Client: The target is a DUF6898 domain-containing protein from Novispirillaceae, possibly just one domain of it. Its sequence is MELVVGKACMVAPSSDEVLFEIRILGNSAQVSAIHVPTNTEVKVVCPAALPAALMQKAALRRLLWVLGRPKRP

The starting design is a 94-residue minibinder: SSEDFDVRIPADLPGLSEEAVKRGVEEAVREMRRRGYSPRDYYFLIHGRVILDGRVKYVRILARLYPDGRIDVLRIDVYDEDPSPETVVAQPLQ

Predicted structure:
């Protein structure tokens, strides 16, 4: 069995605890936000024409909501 | 090209060879160093592929390289279709 590496991306950890992946699918963008310390991942769909900063804000907002959601009583 | 890494891999690898994961992770680090990327403490996301049971599967690996040369593989995901992104960005949570 051989793992053929296609792409690797590296980021500094010193100030950043959230990684974003942006995948363009035609006219849409699938945006993943990963909170590494909790291994929590959310995905949102944005218009592909949306500026990347706004895509990241949308995904981050969803992630923060999930991380802070109270458990069902 | 003769760099030694201490790669730590999760014990539960569904269908994946530990040796294949280790070699792929090490190659990803060596490739980035060949491109001039030399920090000793960083996260990295690897997208690759393997043949499992005669079928192509896509593998996504999150790992951390530490200053002492240890690499912790933190997460492995396997997909039937290529999930590779065009862009990867880090941002402070706060």
């Amino acid at each position: 069995m051989e793992l053929v590496v296609g792409k690797a991306c590296m980021v500094a950890p010193s100030s950043d605890e959230v990684l974003f992946e942006i995948r363009i699918l035609g006219n849409s963008a699938q945006v993943s936000a990963i909170h590494v310390p909790t291994n929590t991942e959310v995905k949102v769909v944005c218009p592909a024409a949306l500026p990347a900063a706004l895509m990241q804000k949308a995904a981050l907002r969803r992630l923060l909501w999930v991380l802070g959601r109270p458990k069902r009583p | 090209s003769s760099e030694d890494f201490d790669v730590r891999i999760p014990a539960d690898l569904p269908g994946l060879s530990e040796e294949a994961v280790k070699r792929g992770v090490e190659e990803a680090v060596r490739e980035m160093r060949r491109r001039g990327y030399s920090p000793r403490d960083y996260y990295f996301l690897i997208h690759g592929r393997v043949i499992l049971d005669g079928r192509v599967k896509y593998v996504r690996i999150l790992a951390r390289l530490y200053p002492d040369g240890r690499i912790d593989v933190l997460r492995i995901d396997v997909y039937d279709e290529d999930p590779s992104p065009e862009t990867v960005v880090a941002q402070p949570l706060q």

Where does it sit?

Consultant: On a site made mostly of β-strands, including the target's Val4 to Val11 and Glu17 to Leu25, with neighbouring loops and part of a helix. All structures and binding effects here come from prediction, not from laboratory measurement.

Client: Call the best design so far the template. In the first round, do L45Q, G48K and L93F make it bind better?

Consultant: No, predicted binding is far worse. Binder Leu45 pairs its backbone with target Cys9 and rests against Leu19 and Glu21, Gly48 skims the target's Leu3 to Gly6, and Leu93 meets its Val18 and Leu64. The variant has no reliable placement. Polar glutamine may suit Leu19 poorly, but the substitutions cannot be separated.

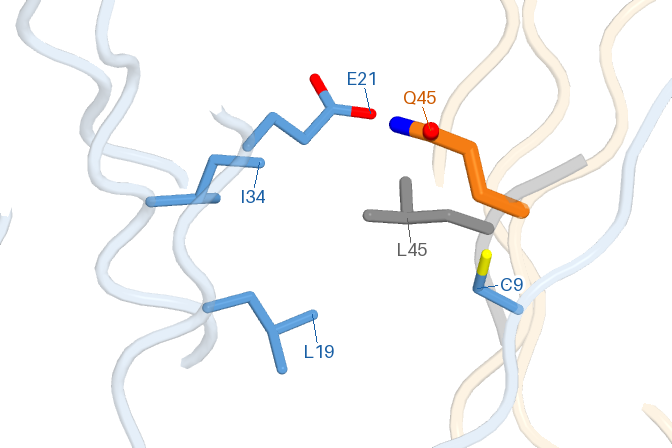
L45Q, overlaid on the earlier pose, near target Cys9, Leu19, Glu21 and Ile34, with the old side chain gray, the new one orange and target residues blue. Here and below, any dashes link polar atoms that lie close in one sampled model; the text follows the consensus of the predictions, so the two can differ.

Client: Are V29A, P85T and P92D a downgrade?

Consultant: Yes, a predicted downgrade, with no trustworthy pose. Binder Pro85 has the clearest role beforehand, lying against target Glu21 with a backbone hydrogen bond to Lys7. Pro92 only grazes target Asp16, which an aspartate might repel, and Val29 has no steady contact.

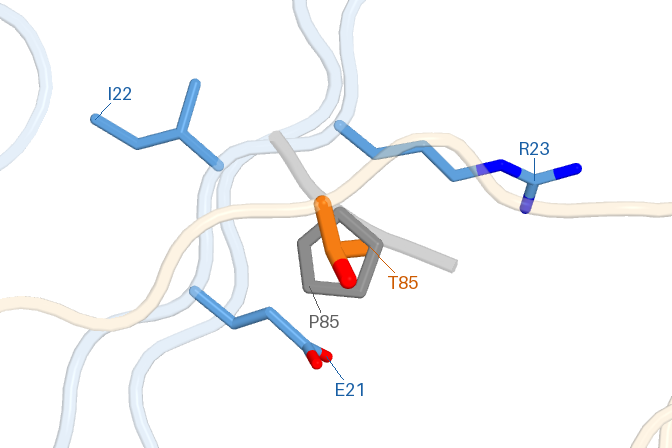
P85T beside target Glu21, Ile22 and Arg23.

Client: How do you rate L45K, I46P, H47W and P92R?

Consultant: Harmful, most likely, and the modelled placement is uncertain. In the template, binder Leu45 and His47 pair with the target's first strand, Ile46 touches its Val5, and His47 hydrogen-bonds to its Glu21. Proline lacks a backbone NH and distorts strands, so it is a plausible culprit, though not an isolated one.

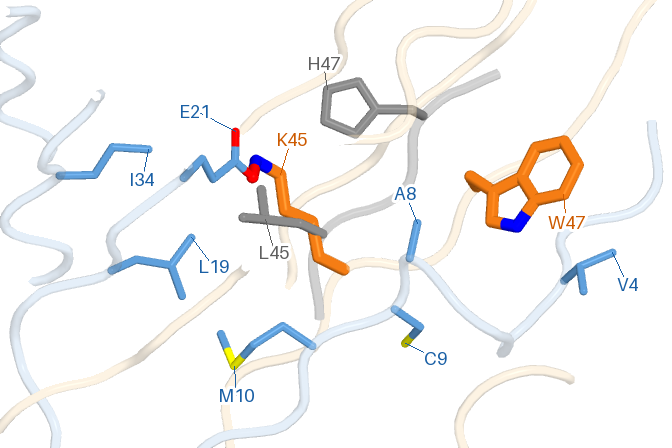
L45K and H47W near target Cys9, Leu19 and Glu21.

Client: Suppose we swap in Y42F, L45W, V50A and V89N. An upgrade?

Consultant: No, a large predicted downgrade, without a dependable pose. Besides Leu45, this alters binder residues resting on target Met10 (Tyr42), Leu3 (Val50) and Gln56 (Val89). Tryptophan may be too bulky, while alanine and asparagine generally support strands less well than valine.

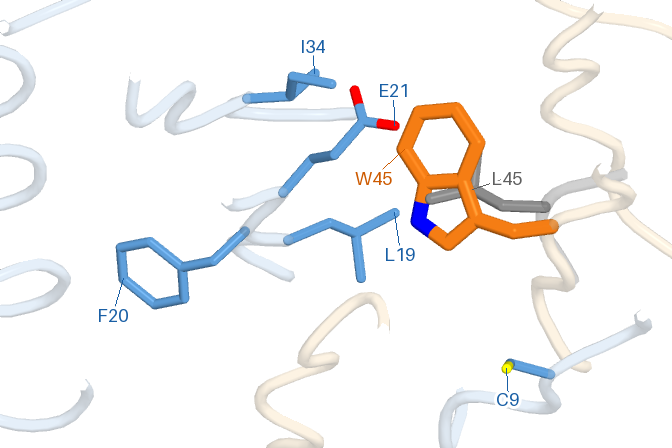
L45W among target Cys9, Leu19, Phe20, Glu21 and Ile34.

Client: Is complex formation favoured or disfavoured by Y43H, E86L and P92K?

Consultant: Disfavoured, in the prediction. Binder His43 keeps tyrosine's backbone pairing with target Val11 and its contact with Val36, but loses Pro13. Leu86 gives up glutamate's bonds to target Ile22 and Ile24 and sits by Lys7 and Glu21, suggesting that the strand slips. Lys92 reaches target Glu17, apparently without compensating.

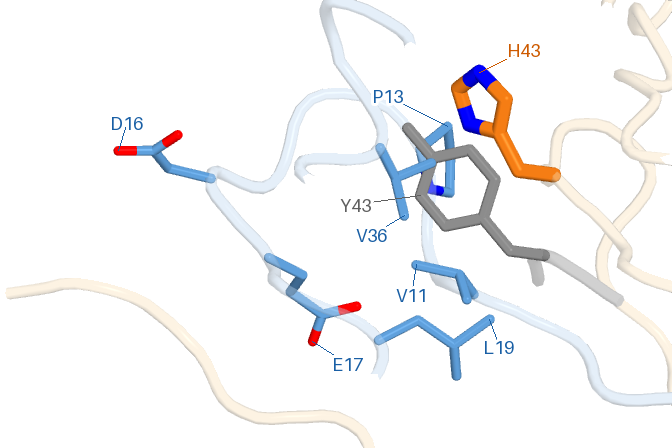
Y43H near target Val11, Pro13 and Val36.

Client: Do I46L, R75A and P85F improve binding?

Consultant: Yes, predicted binding goes up, and this becomes the template. Binder residue 46 shifts from target Val5 to Ala8. Phe85 lies against target Arg23, a good partner for an aromatic ring, whereas proline lay against Glu21. Ala75 sacrifices arginine's links to target Asn39 and Glu41, yet binder Tyr43 gains Leu19 and Ile34, and binder Pro39 gains Ala12. Better nonpolar packing may explain the gain, which belongs to the set as a whole.

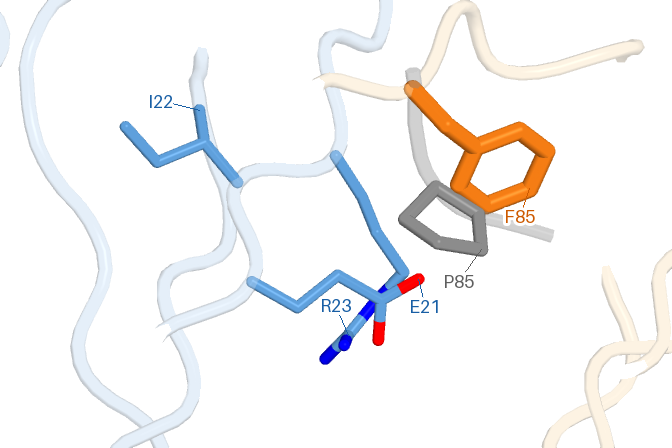
P85F beside target Glu21, Ile22 and Arg23.

Client: Should S2D, D77E and E86R count as a downgrade?

Consultant: Yes, a large one, as modelled. Binder residue 2 has no steady contact either way. Glu77 keeps aspartate's salt bridge to target Lys43 but approaches Glu41, a like charge. Arg86 stays paired with target Ile22 while its packing moves to Ile24. Elsewhere, binder Tyr43 loses Leu19 and Ile34.

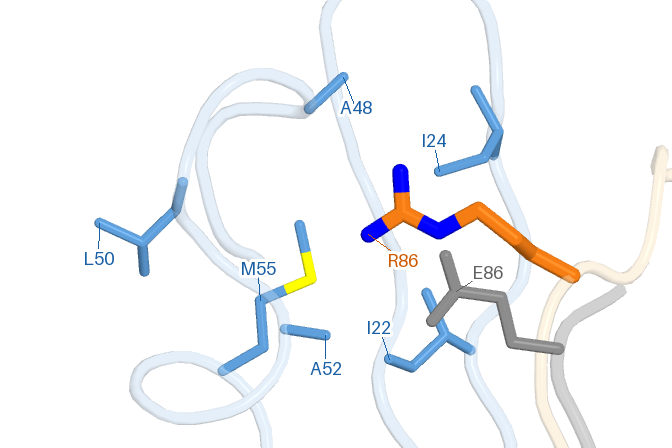
E86R near target Ile22, Ile24 and Ala52.

Client: Rate A75N, P83E and S84Y.

Consultant: Very harmful, most likely. Binder Glu83 keeps proline's contact with target Leu25 and adds a salt bridge to Arg23. Tyr84 keeps serine's pairing with target Ile24 and also leans on it, while residue 75 still only brushes Glu41. Those local gains don't explain the predicted drop, though binder Tyr43 loses a hydrogen bond to target Asn39.

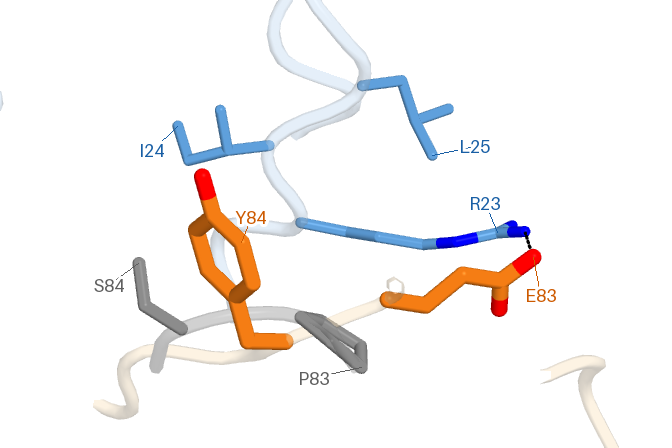
P83E and S84Y beside target Arg23, Ile24 and Leu25.

Client: Would I51T alone be an upgrade?

Consultant: No, a large predicted downgrade. Binder Ile51 has no steady target contact, and threonine only grazes target Met1 and Glu2. Farther off, binder Tyr43 loses Leu19 and Ile34. Isoleucine may help hold the binder's strand in shape, but that is an inference.

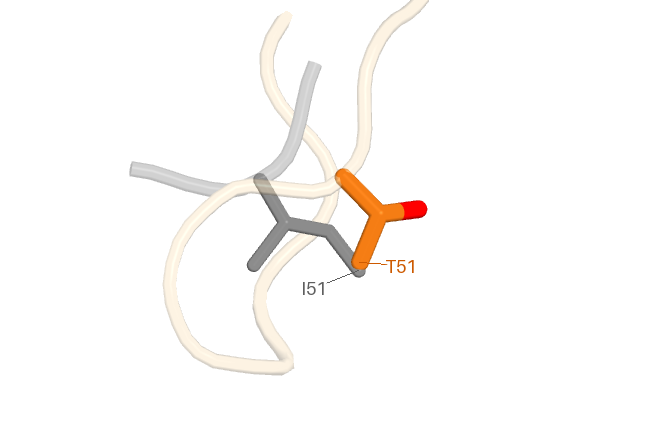
I51T, with no target residue close enough to be drawn.

Client: Do L16V, D41Y, V50H and A90H favour the complex?

Consultant: They are predicted to disfavour it. Binder Tyr41 moves from target Pro13 to Met10 and Val11, and His90 hydrogen-bonds to Glu17, which alanine hardly reached. However, Val16 loses target Met1 and His50 loses Leu3, while binder Ala20 and Leu52 also release Met1. Uncovering the target's nonpolar N-terminus may outweigh the additions.

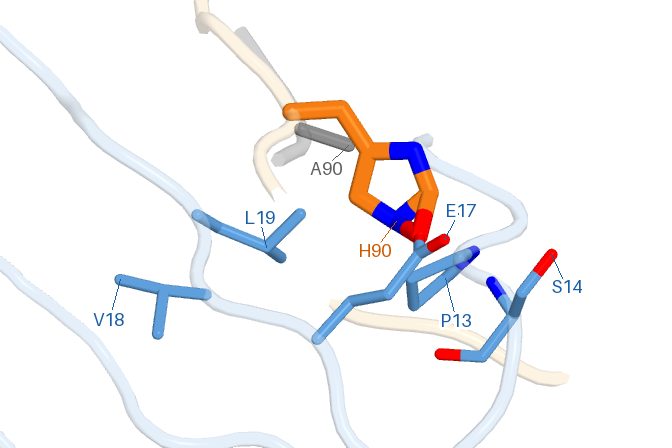
A90H near target Pro13, Glu17 and Leu19.

Client: Do A20Y, F44Q, Y79L and S84Y give better binding?

Consultant: No, predicted binding is far worse, and no pose is reliable. Leucine cannot reproduce binder Tyr79's hydrogen bonds to target Arg23 and Gln30. Glutamine puts a polar group where Phe44 meets target Met10, and tyrosines add bulk where Ala20 meets Met1 and Ser84 pairs with Ile24. Any could contribute.

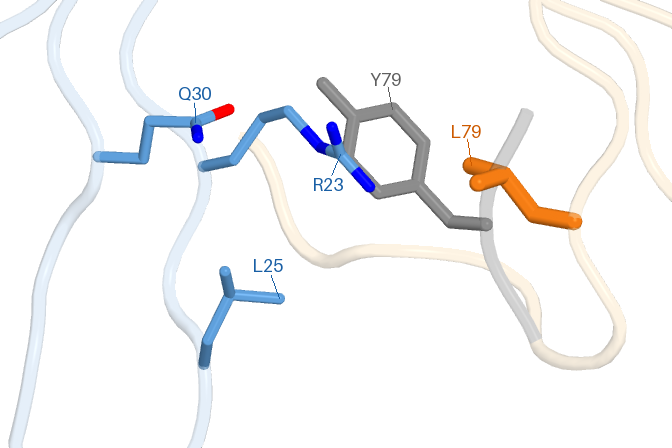
Y79L beside target Arg23, Leu25 and Gln30.

Client: Is D77E by itself a downgrade?

Consultant: Yes, a large predicted downgrade. Binder Asp77's salt bridge to target Lys43 disappears, and the glutamate sits near target Glu41, as it does in the earlier combination. One extra methylene seems enough to carry the charge toward a repelling neighbour.

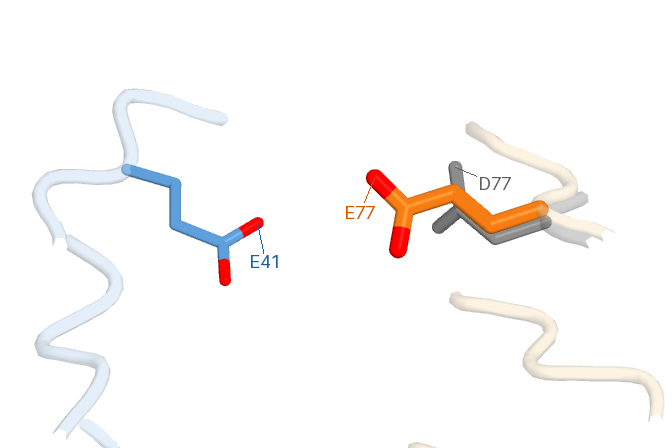
D77E near target Glu41, with the old binder overlaid on the new pose.

Client: How do you rate E86R alone?

Consultant: Very harmful to this template, most likely. Binder Arg86 keeps the backbone pairing with target Ile22 but loses glutamate's packing against it. Binder Pro39 also loses Ala12, and Tyr43 loses Leu19. The local change is modest and doesn't fully explain the predicted fall.

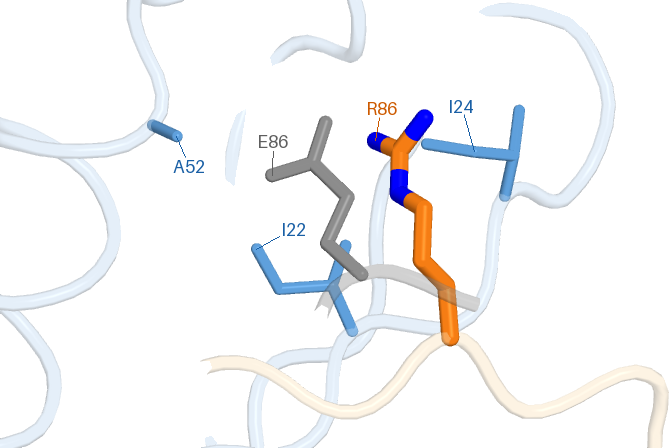
E86R near target Ile22, Ile24 and Ala52.

Client: And would S2D alone be an upgrade?

Consultant: No, a large predicted downgrade, with no dependable placement. Binder Ser2 has no steady target contact, so the contacts offer no explanation. Each member of the S2D, D77E and E86R set is therefore predicted to hurt this template separately.

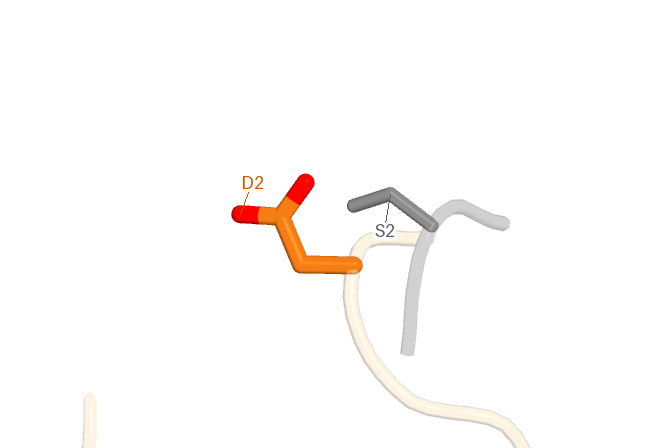
S2D overlaid on the earlier pose, with no target residue close enough to be drawn.

Client: Is complex formation favoured or disfavoured by L45F?

Consultant: Favoured, in the prediction, and it joins the template. Binder Phe45 keeps the pairing with target Cys9 and the contact with Glu21, and reaches Leu19 and Ile34, which leucine misses in the preceding template. The ring seems to fill this largely nonpolar patch better. Glutamine, lysine and tryptophan here appear only in poorer combinations, so the case against them is less direct.

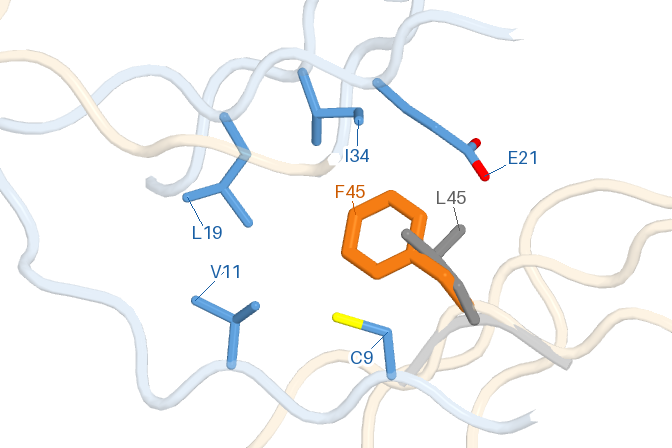
L45F among target Cys9, Val11, Leu19, Glu21 and Ile34.

Client: Does R40A strengthen binding?

Consultant: No, predicted binding stays about the same, and the template keeps Arg40. Neither side chain at this binder loop position contacts the target steadily, which fits the lack of effect.

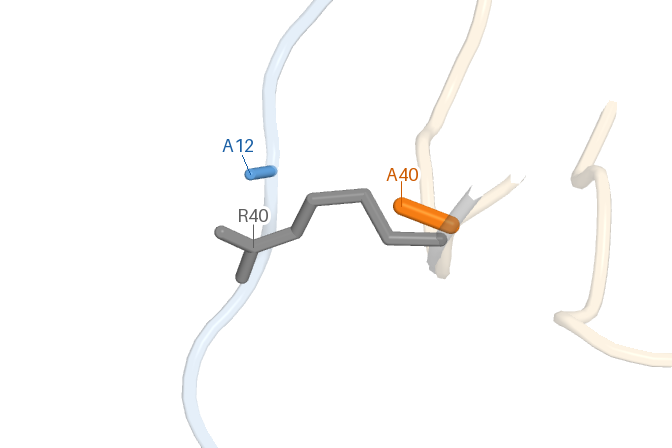
R40A near target Ala12.

Client: Are S17T, Y43W and R60E a downgrade?

Consultant: Yes, a large predicted downgrade, leaving no credible pose. Binder Arg60 forms salt bridges with target Glu21 and Glu41, so reversing its charge probably brings repulsion. Tryptophan may not fit Tyr43's place among target Pro13, Leu19, Ile34 and Val36, and lacks its hydroxyl. Ser17 only skims target Met1. The blame cannot be apportioned.

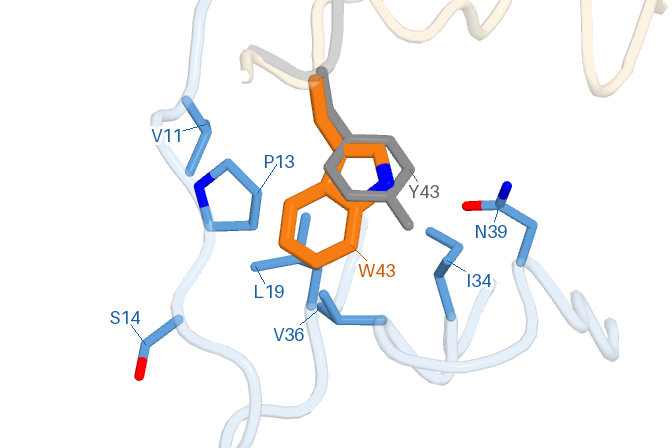
Y43W, overlaid on the earlier pose, near target Pro13, Leu19, Ile34, Val36 and Asn39.

Client: Rate P10H, M32A, F44M and E86R.

Consultant: Beneficial, most likely, and all are kept. Binder Ala32 and Met44 both still contact target Met10, and residue 10 stays off the interface. Binder Tyr37 and Pro39 gain contacts with target Ala12, and Leu46 with Val5, perhaps because the trimmed side chains let the binder settle closer. Arg86 sits near target Lys7, a like charge, where glutamate only grazed Ile22. Given its predicted harm to the previous template, it may merely be tolerated here.

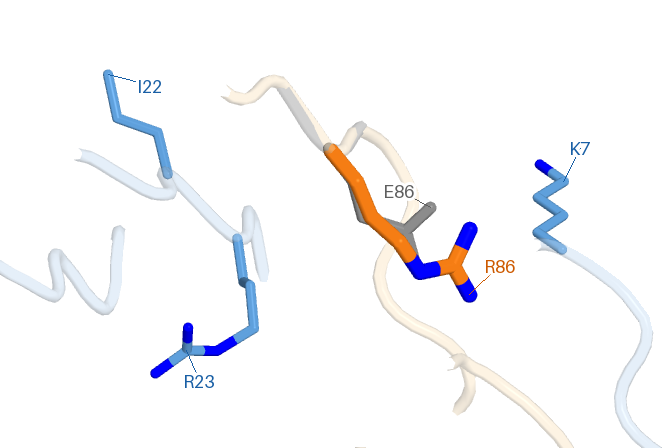
E86R near target Lys7, Ile22 and Arg23.

Client: Which design is best overall?

Consultant: That one, carrying P10H, M32A, F44M, L45F, I46L, R75A, P85F and E86R. It is predicted to bind far better than the start, with a confidently modelled interface: SSEDFDVRIHADLPGLSEEAVKRGVEEAVREARRRGYSPRDYYMFLHGRVILDGRVKYVRILARLYPDGRIDVLAIDVYDEDPSFRTVVAQPLQ

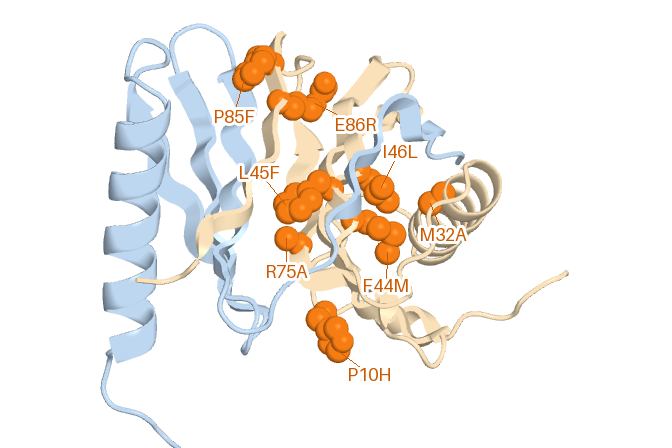
The final complex, with the target pale blue, the binder pale orange and side chains that differ from the start as orange spheres.

Client: So what does this target want from a binder?

Consultant: The predictions favour backbone pairing along two target strands: binder residues 43 to 49 with the stretch from Val4 to Val11, and 84 to 93 with the stretch from Asp16 to Ile24. Over the target's Leu19 and Ile34 they favour aromatic rings, Tyr43 and especially Phe45, whose benefit is seen in isolation. Nonpolar side chains cover target Met10 from binder positions 32 and 44, Val5 and Ala8 from 46, and Met1 and Leu3 from 16 and 50. Phe85 arrives with an improving set.

On the polar side, the favoured designs keep binder Arg60 by target Glu21 and Glu41, the short Asp77 by Lys43, and Tyr79 by Arg23 and Gln30.

The predictions argue against D77E, I51T and S2D, although the last two lie largely off the interface, and make E86R depend on context. From combinations only, they also discourage proline at 46, polar residues at 44, 45 and 50, and a negative charge at 60.